A lone aspartate, set among leucines, isoleucines and valines, distinguished the largely hydrophobic site on lysozyme addressed here. The binder was a 63-residue miniprotein with three helices. All structures were modelled, and any gain, loss or retention of binding was assessed by computation, not measurement.

Target sequence: MGQRATLSDCQKQLIESAGAHAKALDGLPMQLSDVALIGSIDFIYNVGVAGFNGSAVKRHLKSLDYAAAGKAVLNWRYISKYQQKSPGTGWVYKGGNRWTFDCSQYINGRRNKVCWGLWERRQWQSKAIGNQYKNVHTAVAELKR

Starting binder sequence: MTKKEKREKFADSVAEFLKYFRKFWQGKMNEEEFFEALQELVEKSGDEDLARFILRFFKAIFS

Computed backbone of the complex, before any changes:
Amino acid sequence: MGQRATLSDCQKQLIESAGAHAKALDGLPMQLSDVALIGSIDFIYNVGVAGFNGSAVKRHLKSLDYAAAGKAVLNWRYISKYQQKSPGTGWVYKGGNRWTFDCSQYINGRRNKVCWGLWERRQWQSKAIGNQYKNVHTAVAELKR
Amino acid sequence: MTKKEKREKFADSVAEFLKYFRKFWQGKMNEEEFFEALQELVEKSGDEDLARFILRFFKAIFS
């Protein structure tokens, strides 16, 4: 029942987009590896189609430069908060009440408790998009680890 | 089934899903054929995580 309801949702999604092109995939070569493809999908889900389309990540994938694409993913490691006061240790003021936090940073010698999980996700995406896994099975098995 | 075995089976299922998706993307499989293949794959696996992954996949690229 739940699996059919979920597949019904997928069918509805596909039908609703029937005349639409997959804009996130526009310009990507069909030779793109399956490993890079699955990494890209996870990245797109997180940053959105507009973010991906404007990214250096997509630009490098268009030329099949996996190493550069993977490296570019690691630049997507910041989150923002908008408030007058500092949200706390490790937050950097950027003006306009915007504070940013680098999710890869250590606080007091330890992994930050703010967004280390996003950093781990970017590291996985970087390896997948960088075509550094032998195959999709290996990449997905590591993600579920 | 162990946690490792579940992880390996899920990974195999995702790899198989991508084979179907690539055929669909290439125009070698129409929408009806693609959904039938996906339905069989999810039913064979009995894995709700696979169904959720497929939904996330579609949401990422079509909406």
């Amino acid at each position: 029942m739940g699996q059919r309801a979920t597949l019904s949702d997928c069918q509805k999604q596909l039908i609703e987009s029937a005349g639409a092109h997959a804009k996130a995939l526009d310009g990507l070569p069909m030779q793109l590896s399956d490993v890079a493809l699955i990494g890209s999908i996870d990245f797109i889900y997180n940053v959105g189609v507009a973010g991906f389309n404007g990214s250096a990540v997509k630009r490098h994938l268009k030329s099949l430069d996996y190493a550069a694409a993977g490296k570019a993913v690691l630049n997507w490691r910041y989150i923002s908060k908008y408030q007058q006061k500092s949200p706390g240790t490790g937050w950097v003021y950027k003006g306009g009440n915007r504070w940013t936090f680098d999710c890869s940073q250590y606080i007091n010698g330890r992994r930050n408790k703010v967004c280390w999980g996003l950093w781990e996700r970017r590291q996985w995406q970087s390896k997948a998009i960088g075509n550094q896994y032998k195959n999709v099975h290996t990449a997905v098995a590591e993600l579920k680890r | 089934m162990t946690k490792k075995e579940k992880r390996e089976k899920f990974a195999d299922s995702v790899a198989e899903f991508l084979k179907y998706f690539r055929k669909f993307w290439q125009g070698k499989m129409n929408e009806e054929e693609f959904f039938e293949a996906l339905q069989e794959l999810v039913e064979k696996s009995g894995d709700e995580d696979l169904a959720r992954f497929i939904l996330r996949f579609f949401k990422a690229i079509f909406s």

Each mutant was built from the running best and compared with it. All substitutions were in the binder.

The first mutant, p.Glu31Phe, replaced a helix 2 glutamate that lay against target Leu14. It was classified as affinity-neutral in the prediction and was not kept. The ring met target Lys12, Ile15 and Glu16, but binder Ile61 and Phe62 lost contacts, possibly offsetting any gain.

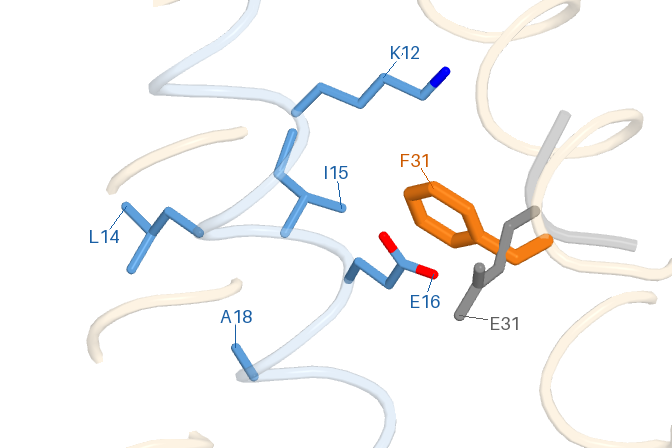
Substitution p.Glu31Phe near target Lys12, Leu14, Ile15 and Glu16, with the old side chain gray, the new one orange and target residues blue. Throughout, dashed lines are the polar contacts of just the one model drawn; the text follows the consensus of the predictions, so the two can differ.

Binder Ser45, in helix 2, had no stable target contact. With p.Ser45Thr, predicted binding went down relative to the running best. Threonine made no stable contact either, so the interface offered no explanation, although β-branched residues generally suit helices poorly.

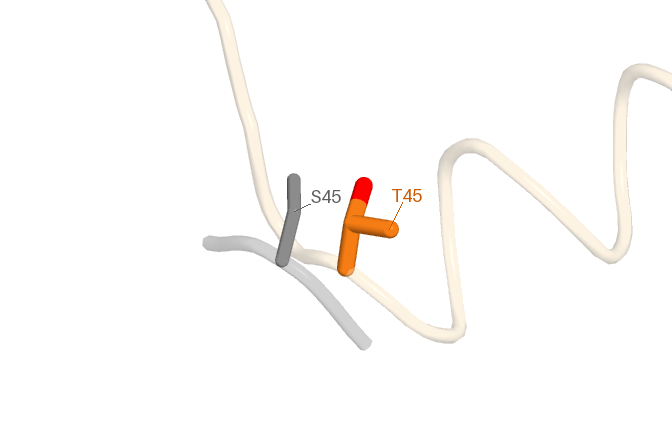
Substitution p.Ser45Thr, with no target residue near enough to be drawn.

The substitution p.Glu43Asp shortened a helix 2 side chain that grazed target Arg4. Judged against the running best, it conferred essentially no change in predicted binding and was set aside. Aspartate formed a salt bridge with that arginine, but such pairs often yield little when exposed to water.

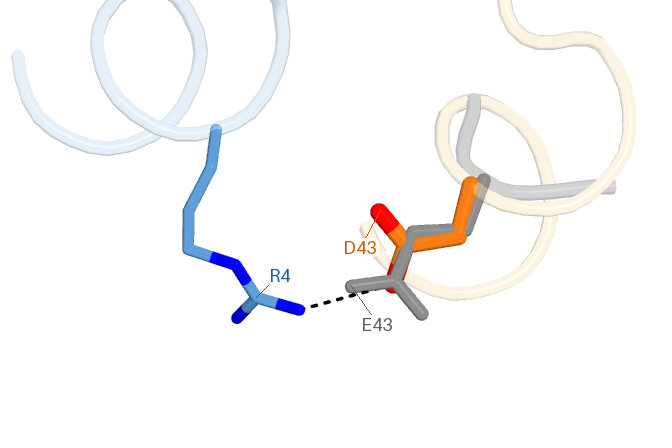
Substitution p.Glu43Asp beside target Arg4.

In helix 1, binder Arg22 formed a salt bridge with target Asp34 and hydrogen bonds to the backbone of target Met30 and Leu32. The predicted effect of p.Arg22Lys was null, and arginine stayed. Lysine preserved the salt bridge and the Leu32 bond, suggesting that the Met30 bond was dispensable.

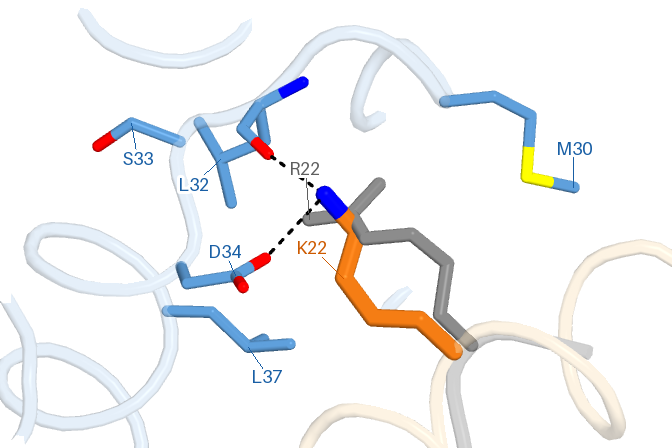
Substitution p.Arg22Lys near target Met30, Leu32 and Asp34.

The mutant p.Gln39Met altered a helix 2 residue resting on target Leu7. Its computed classification was affinity-neutral, and it was not adopted. Methionine rested on the same leucine, so its greater hydrophobicity apparently found no further use.

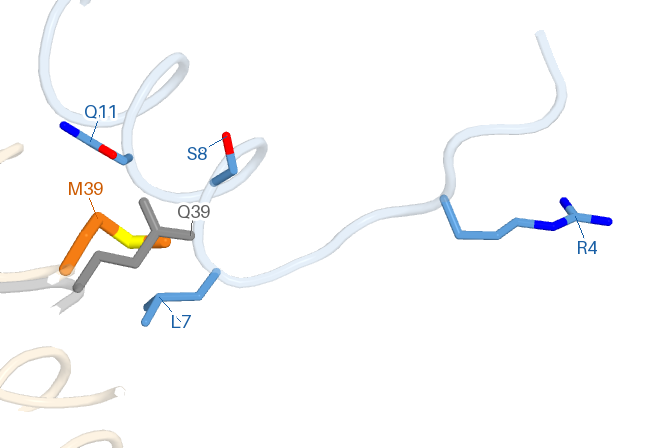
Substitution p.Gln39Met near target Leu7 and Gln11.

The substitution p.Arg22Phe put an aromatic ring in place of the arginine that engaged target Asp34 and the nearby backbone. Predicted binding fell far below the running best, and the complex could not be modelled with confidence. Unlike lysine, phenylalanine can neither pair with a carboxylate nor donate a side-chain hydrogen bond, which probably explained the loss.

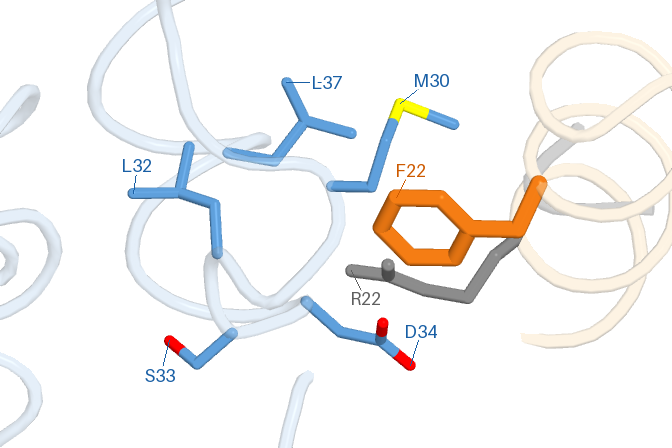
Substitution p.Arg22Phe near target Met30, Leu32 and Asp34.

One mutant combined p.Glu8Arg, p.Phe10His, p.Arg22Asn and p.Phe62Tyr. In helix 1, Glu8 had hydrogen-bonded to target His137, Phe10 had contacted target Val140 and Lys144, and Arg22 had paired with target Asp34; in helix 3, Phe62 had touched target Leu14, Ser17 and Ala22. Together they conferred diminished predicted binding. Arg8 held no stable contact, His10 only brushed Val140, Asn22 offered Asp34 just a neutral hydrogen bond, and Tyr62 lay against target Ser17, Ala18 and His21. The weakened helix 1 contacts were plausible causes, but none was isolated.

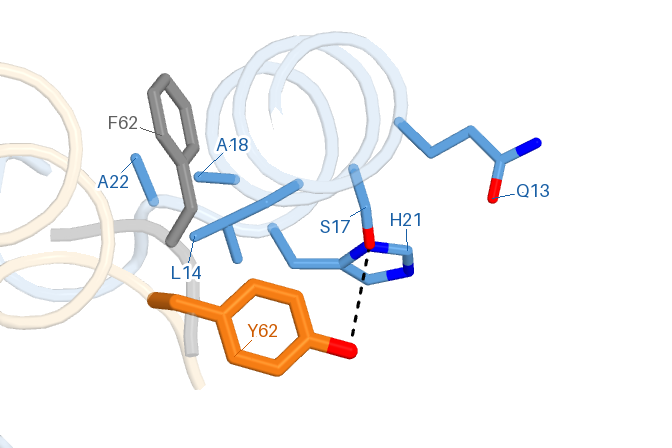
Substitution p.Phe62Tyr near target Leu14, Ser17, Ala18, His21 and Ala22.

Binder Phe58, in helix 3, sat against target Cys10. The predicted effect of p.Phe58Trp was unfavorable. The indole met target Gln13 and Leu14 instead, perhaps because it was too large for the original position.

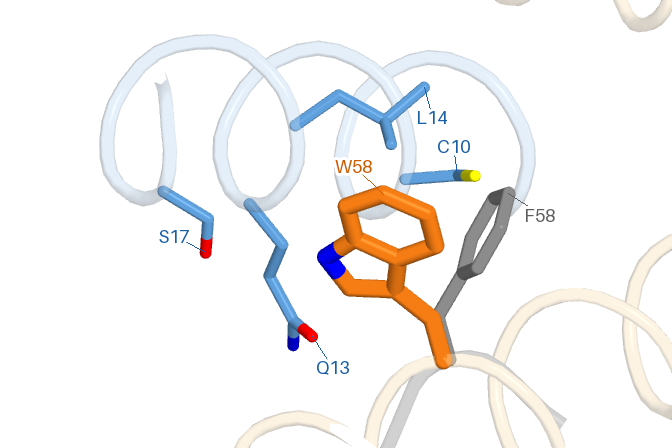
Substitution p.Phe58Trp near target Cys10, Gln13 and Leu14.

Another mutant carried p.Trp25Phe, p.Ala51Leu, p.Leu55Met and p.Phe57Met. Trp25, in helix 1, had covered target Leu25, Leu28 and Met30. In helix 3, Ala51 had touched target Thr6, Leu55 target Thr6, Asp9 and Cys10, and Phe57 target Ile41. The computed classification was strongly affinity-reducing. Phe25 reached target Ala22 and Leu25 but not the Leu28–Met30 loop. Leu51 and Met55 both met target Gln11, while Met57 stayed on Ile41. Uncovering the loop may have contributed, as may the changed packing of helix 3.

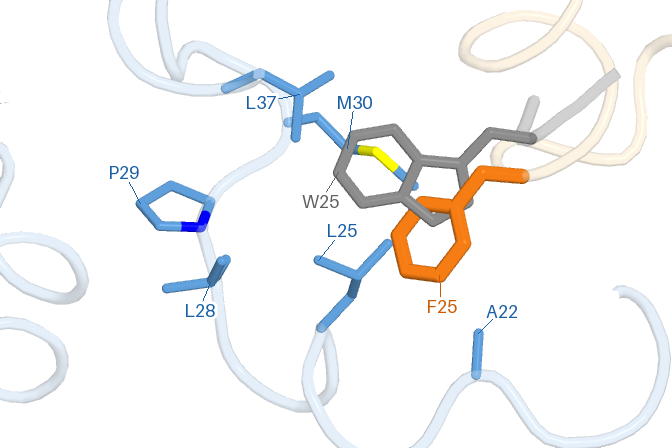
Substitution p.Trp25Phe near target Ala22, Leu25, Leu28 and Met30.

The substitution p.Phe10Tyr added a hydroxyl to the helix 1 ring lying on target Val140 and Lys144. Predicted binding went up, and this mutant became the running best. Tyrosine remained on Val140, and binder Ile61 gained contact with target Leu25. A polar tip may suit this lysine-flanked patch, but no new hydrogen bond accounted for the gain.

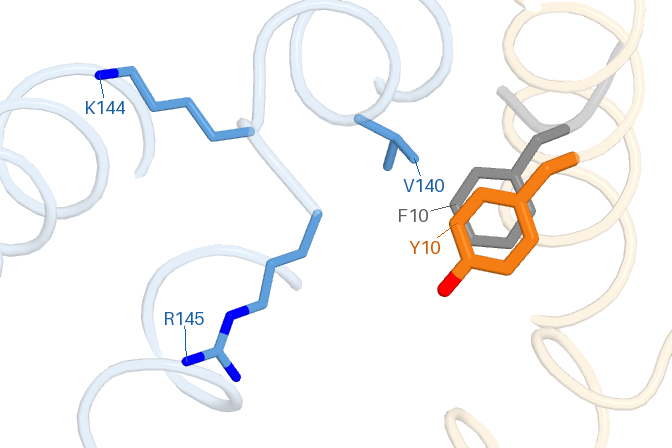
Substitution p.Phe10Tyr near target Val140, Lys144 and Arg145.

On that background came p.Arg7Thr, p.Glu31Phe, p.Lys59Ile and p.Ile61Leu. Arg7, in helix 1, had touched target Ala141, and Glu31 had grazed target Ile15. In helix 3, Lys59 had skimmed target Tyr45, and Ile61 had contacted target Leu25 and Ile41. The set conferred improved predicted binding, and all four were carried forward. Thr7 settled on target Val140 and Lys144, Ile59 on Tyr45, and Leu61 on Leu25 and target Ile44. Binder Phe17 and Trp25 also picked up target Ile41 and Pro29, respectively. Better nonpolar coverage was a likely reason, though no substitution could be credited singly. Phe31, earlier neutral alone, made no stable contact.

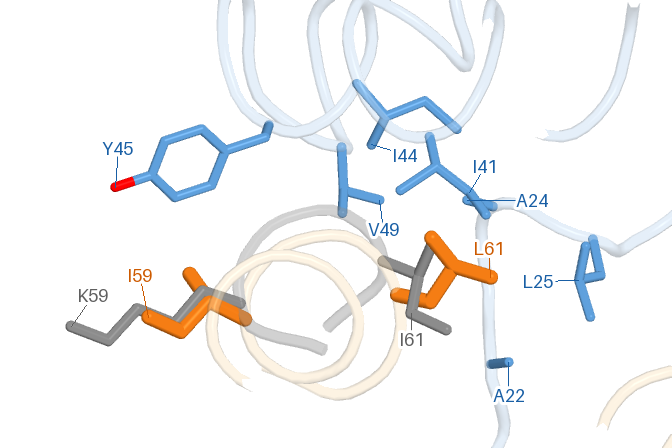
Substitutions p.Ile61Leu and p.Lys59Ile near target Leu25, Ile41, Ile44 and Tyr45.

The next mutant joined p.Ala11Leu, p.Gln39Met, p.Glu48Asp and p.Leu61Pro. Ala11, in helix 1, had sat against target His137 and Val140, and Leu61 against target Leu25 and Ile44; Gln39 and Glu48 had no stable contacts in this background. The predicted effect was strongly unfavorable. The binder shifted, Leu11 additionally touched target Ala141, and Pro61 met only target Tyr45, while Met39 and Asp48 remained unengaged. Crowding at position 11 or distortion of helix 3 by proline could have been responsible.

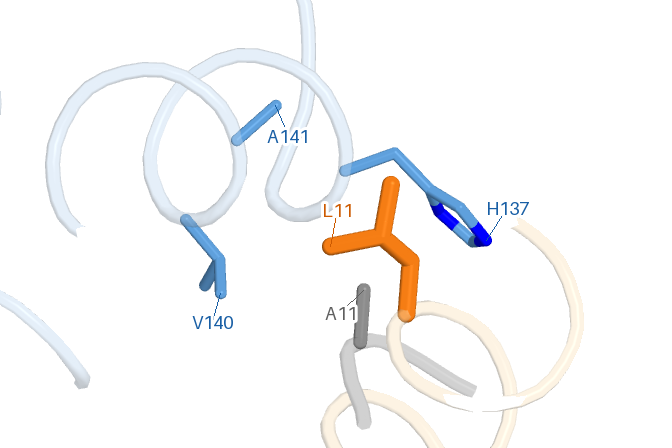
Substitution p.Ala11Leu near target His137, Val140 and Ala141.

The mutant p.Phe53Tyr hydroxylated a helix 3 ring that rested on target Ile41. It was predicted to be affinity-reducing. Tyrosine met target Leu143 instead, the binder moved, and binder Phe17 also lost Ile41. Unlike position 10, this hydrophobic spot probably could not accommodate a hydroxyl.

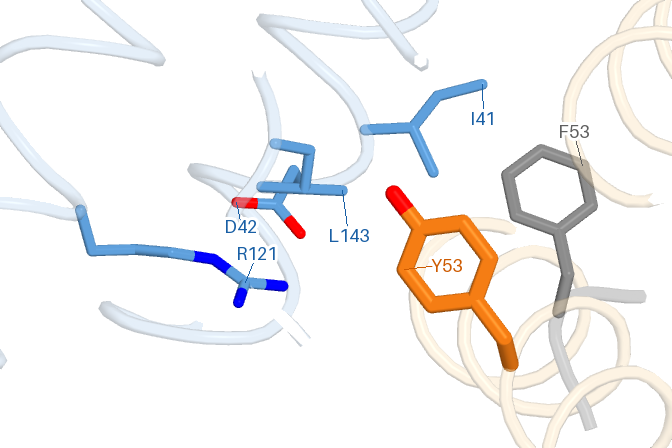
Substitution p.Phe53Tyr near target Ile41, Asp42, Arg121 and Leu143.

Binder Glu8 by now only brushed target His137. With p.Glu8Asp, predicted binding stayed flat, and the running best was unchanged. Aspartate made the same marginal contact, suggesting that the length of this acid mattered little.

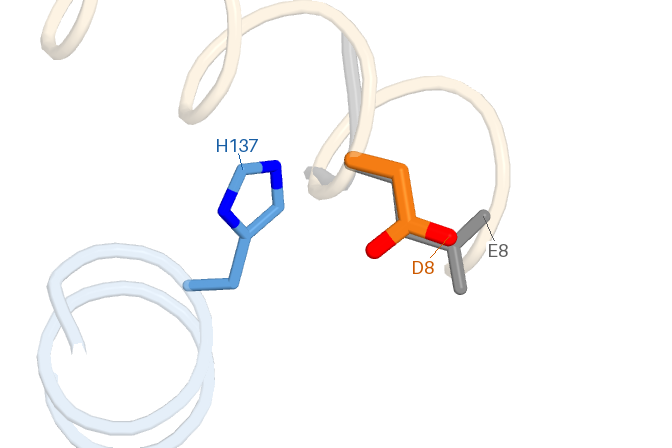
Substitution p.Glu8Asp beside target His137.

A further mutant comprised p.Trp25Phe, p.Phe31Ile, p.Phe35Pro and p.Glu48Ser. Trp25 had spanned target Leu25, Leu28, Pro29, Met30 and Leu37, and Phe35, in helix 2, had covered target Gln11 and Ile15; Phe31 and Glu48 lacked stable contacts. The combination conferred greatly diminished predicted binding. Phe25 retained only Met30, Ile31 met target Glu16, Pro35 touched target Lys12 and Glu16, and Ser48 grazed target Ala5. The smaller ring again covered less of the loop, but proline within helix 2 was an equally plausible cause.

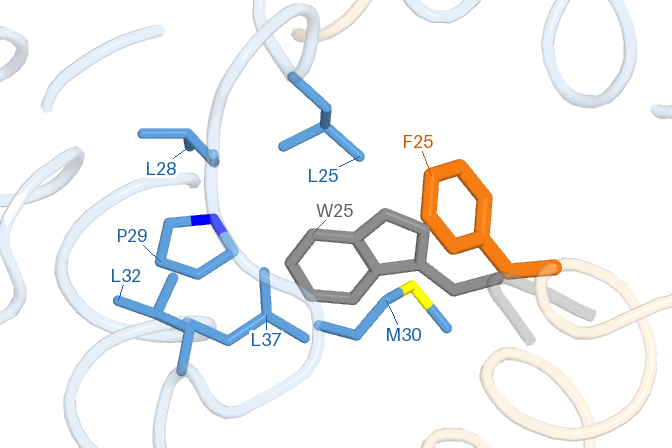
Substitution p.Trp25Phe near target Leu25, Leu28, Pro29, Met30 and Leu37.

Helix 1 received p.Thr7Ile, p.Tyr10Phe, p.Glu16Asp and p.Gln26Gly together. Thr7 and Tyr10 had both contacted target Val140 and Lys144, Glu16 had no stable partner, and Gln26 had skimmed target Met30. The predicted effect was strongly unfavorable. Ile7 touched target Ala141 and Lys144, the other three positions showed unchanged contacts, and binder Phe17 lost target Ile41. These modest differences hardly explained the drop. Reversing the beneficial tyrosine may have contributed, as may the low helix propensities of aspartate and glycine.

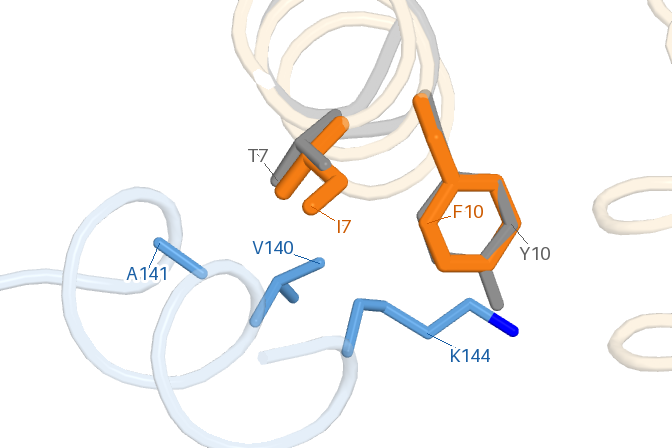
Substitutions p.Thr7Ile and p.Tyr10Phe near target Val140, Ala141 and Lys144.

The overall best design carried p.Arg7Thr, p.Phe10Tyr, p.Glu31Phe, p.Lys59Ile and p.Ile61Leu. It was predicted to bind far better than the starting design, with a confidently modelled interface.

Final binder sequence: MTKKEKTEKYADSVAEFLKYFRKFWQGKMNFEEFFEALQELVEKSGDEDLARFILRFFIALFS

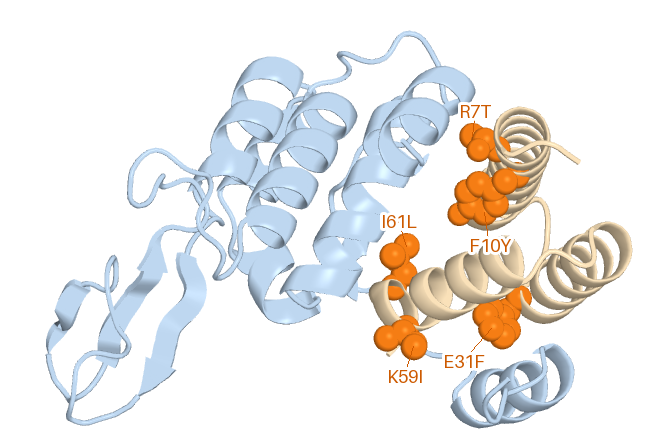
The whole final complex, with the target pale blue, the binder pale orange and side chains differing from the start as orange spheres.

Overall, the predictions favored broad hydrophobic coverage around a positive charge at binder position 22, where arginine or lysine could pair with target Asp34. Single substitutions also supported tyrosine at binder position 10 against target Val140, phenylalanine at 53 against target Ile41, and phenylalanine over tryptophan at 58. Evidence from combined substitutions, necessarily weaker, favored tryptophan at 25 over the target Leu28–Met30 loop, small residues at 7 and 11 by target Val140, and aliphatic residues at 59 and 61 on target Tyr45, Ile44 and Leu25. Binder Phe17, Leu18, Phe21 and Phe57 extended the nonpolar face, while binder Asp12 and Asp49 paired with target His137 and Lys144, although none was varied alone. The predictions gave little reward for the isolated changes at 8, 31, 39 and 43. They disfavored an aromatic ring facing target Asp34, a hydroxyl at 53, threonine at 45 and combinations that placed proline or glycine in the helices.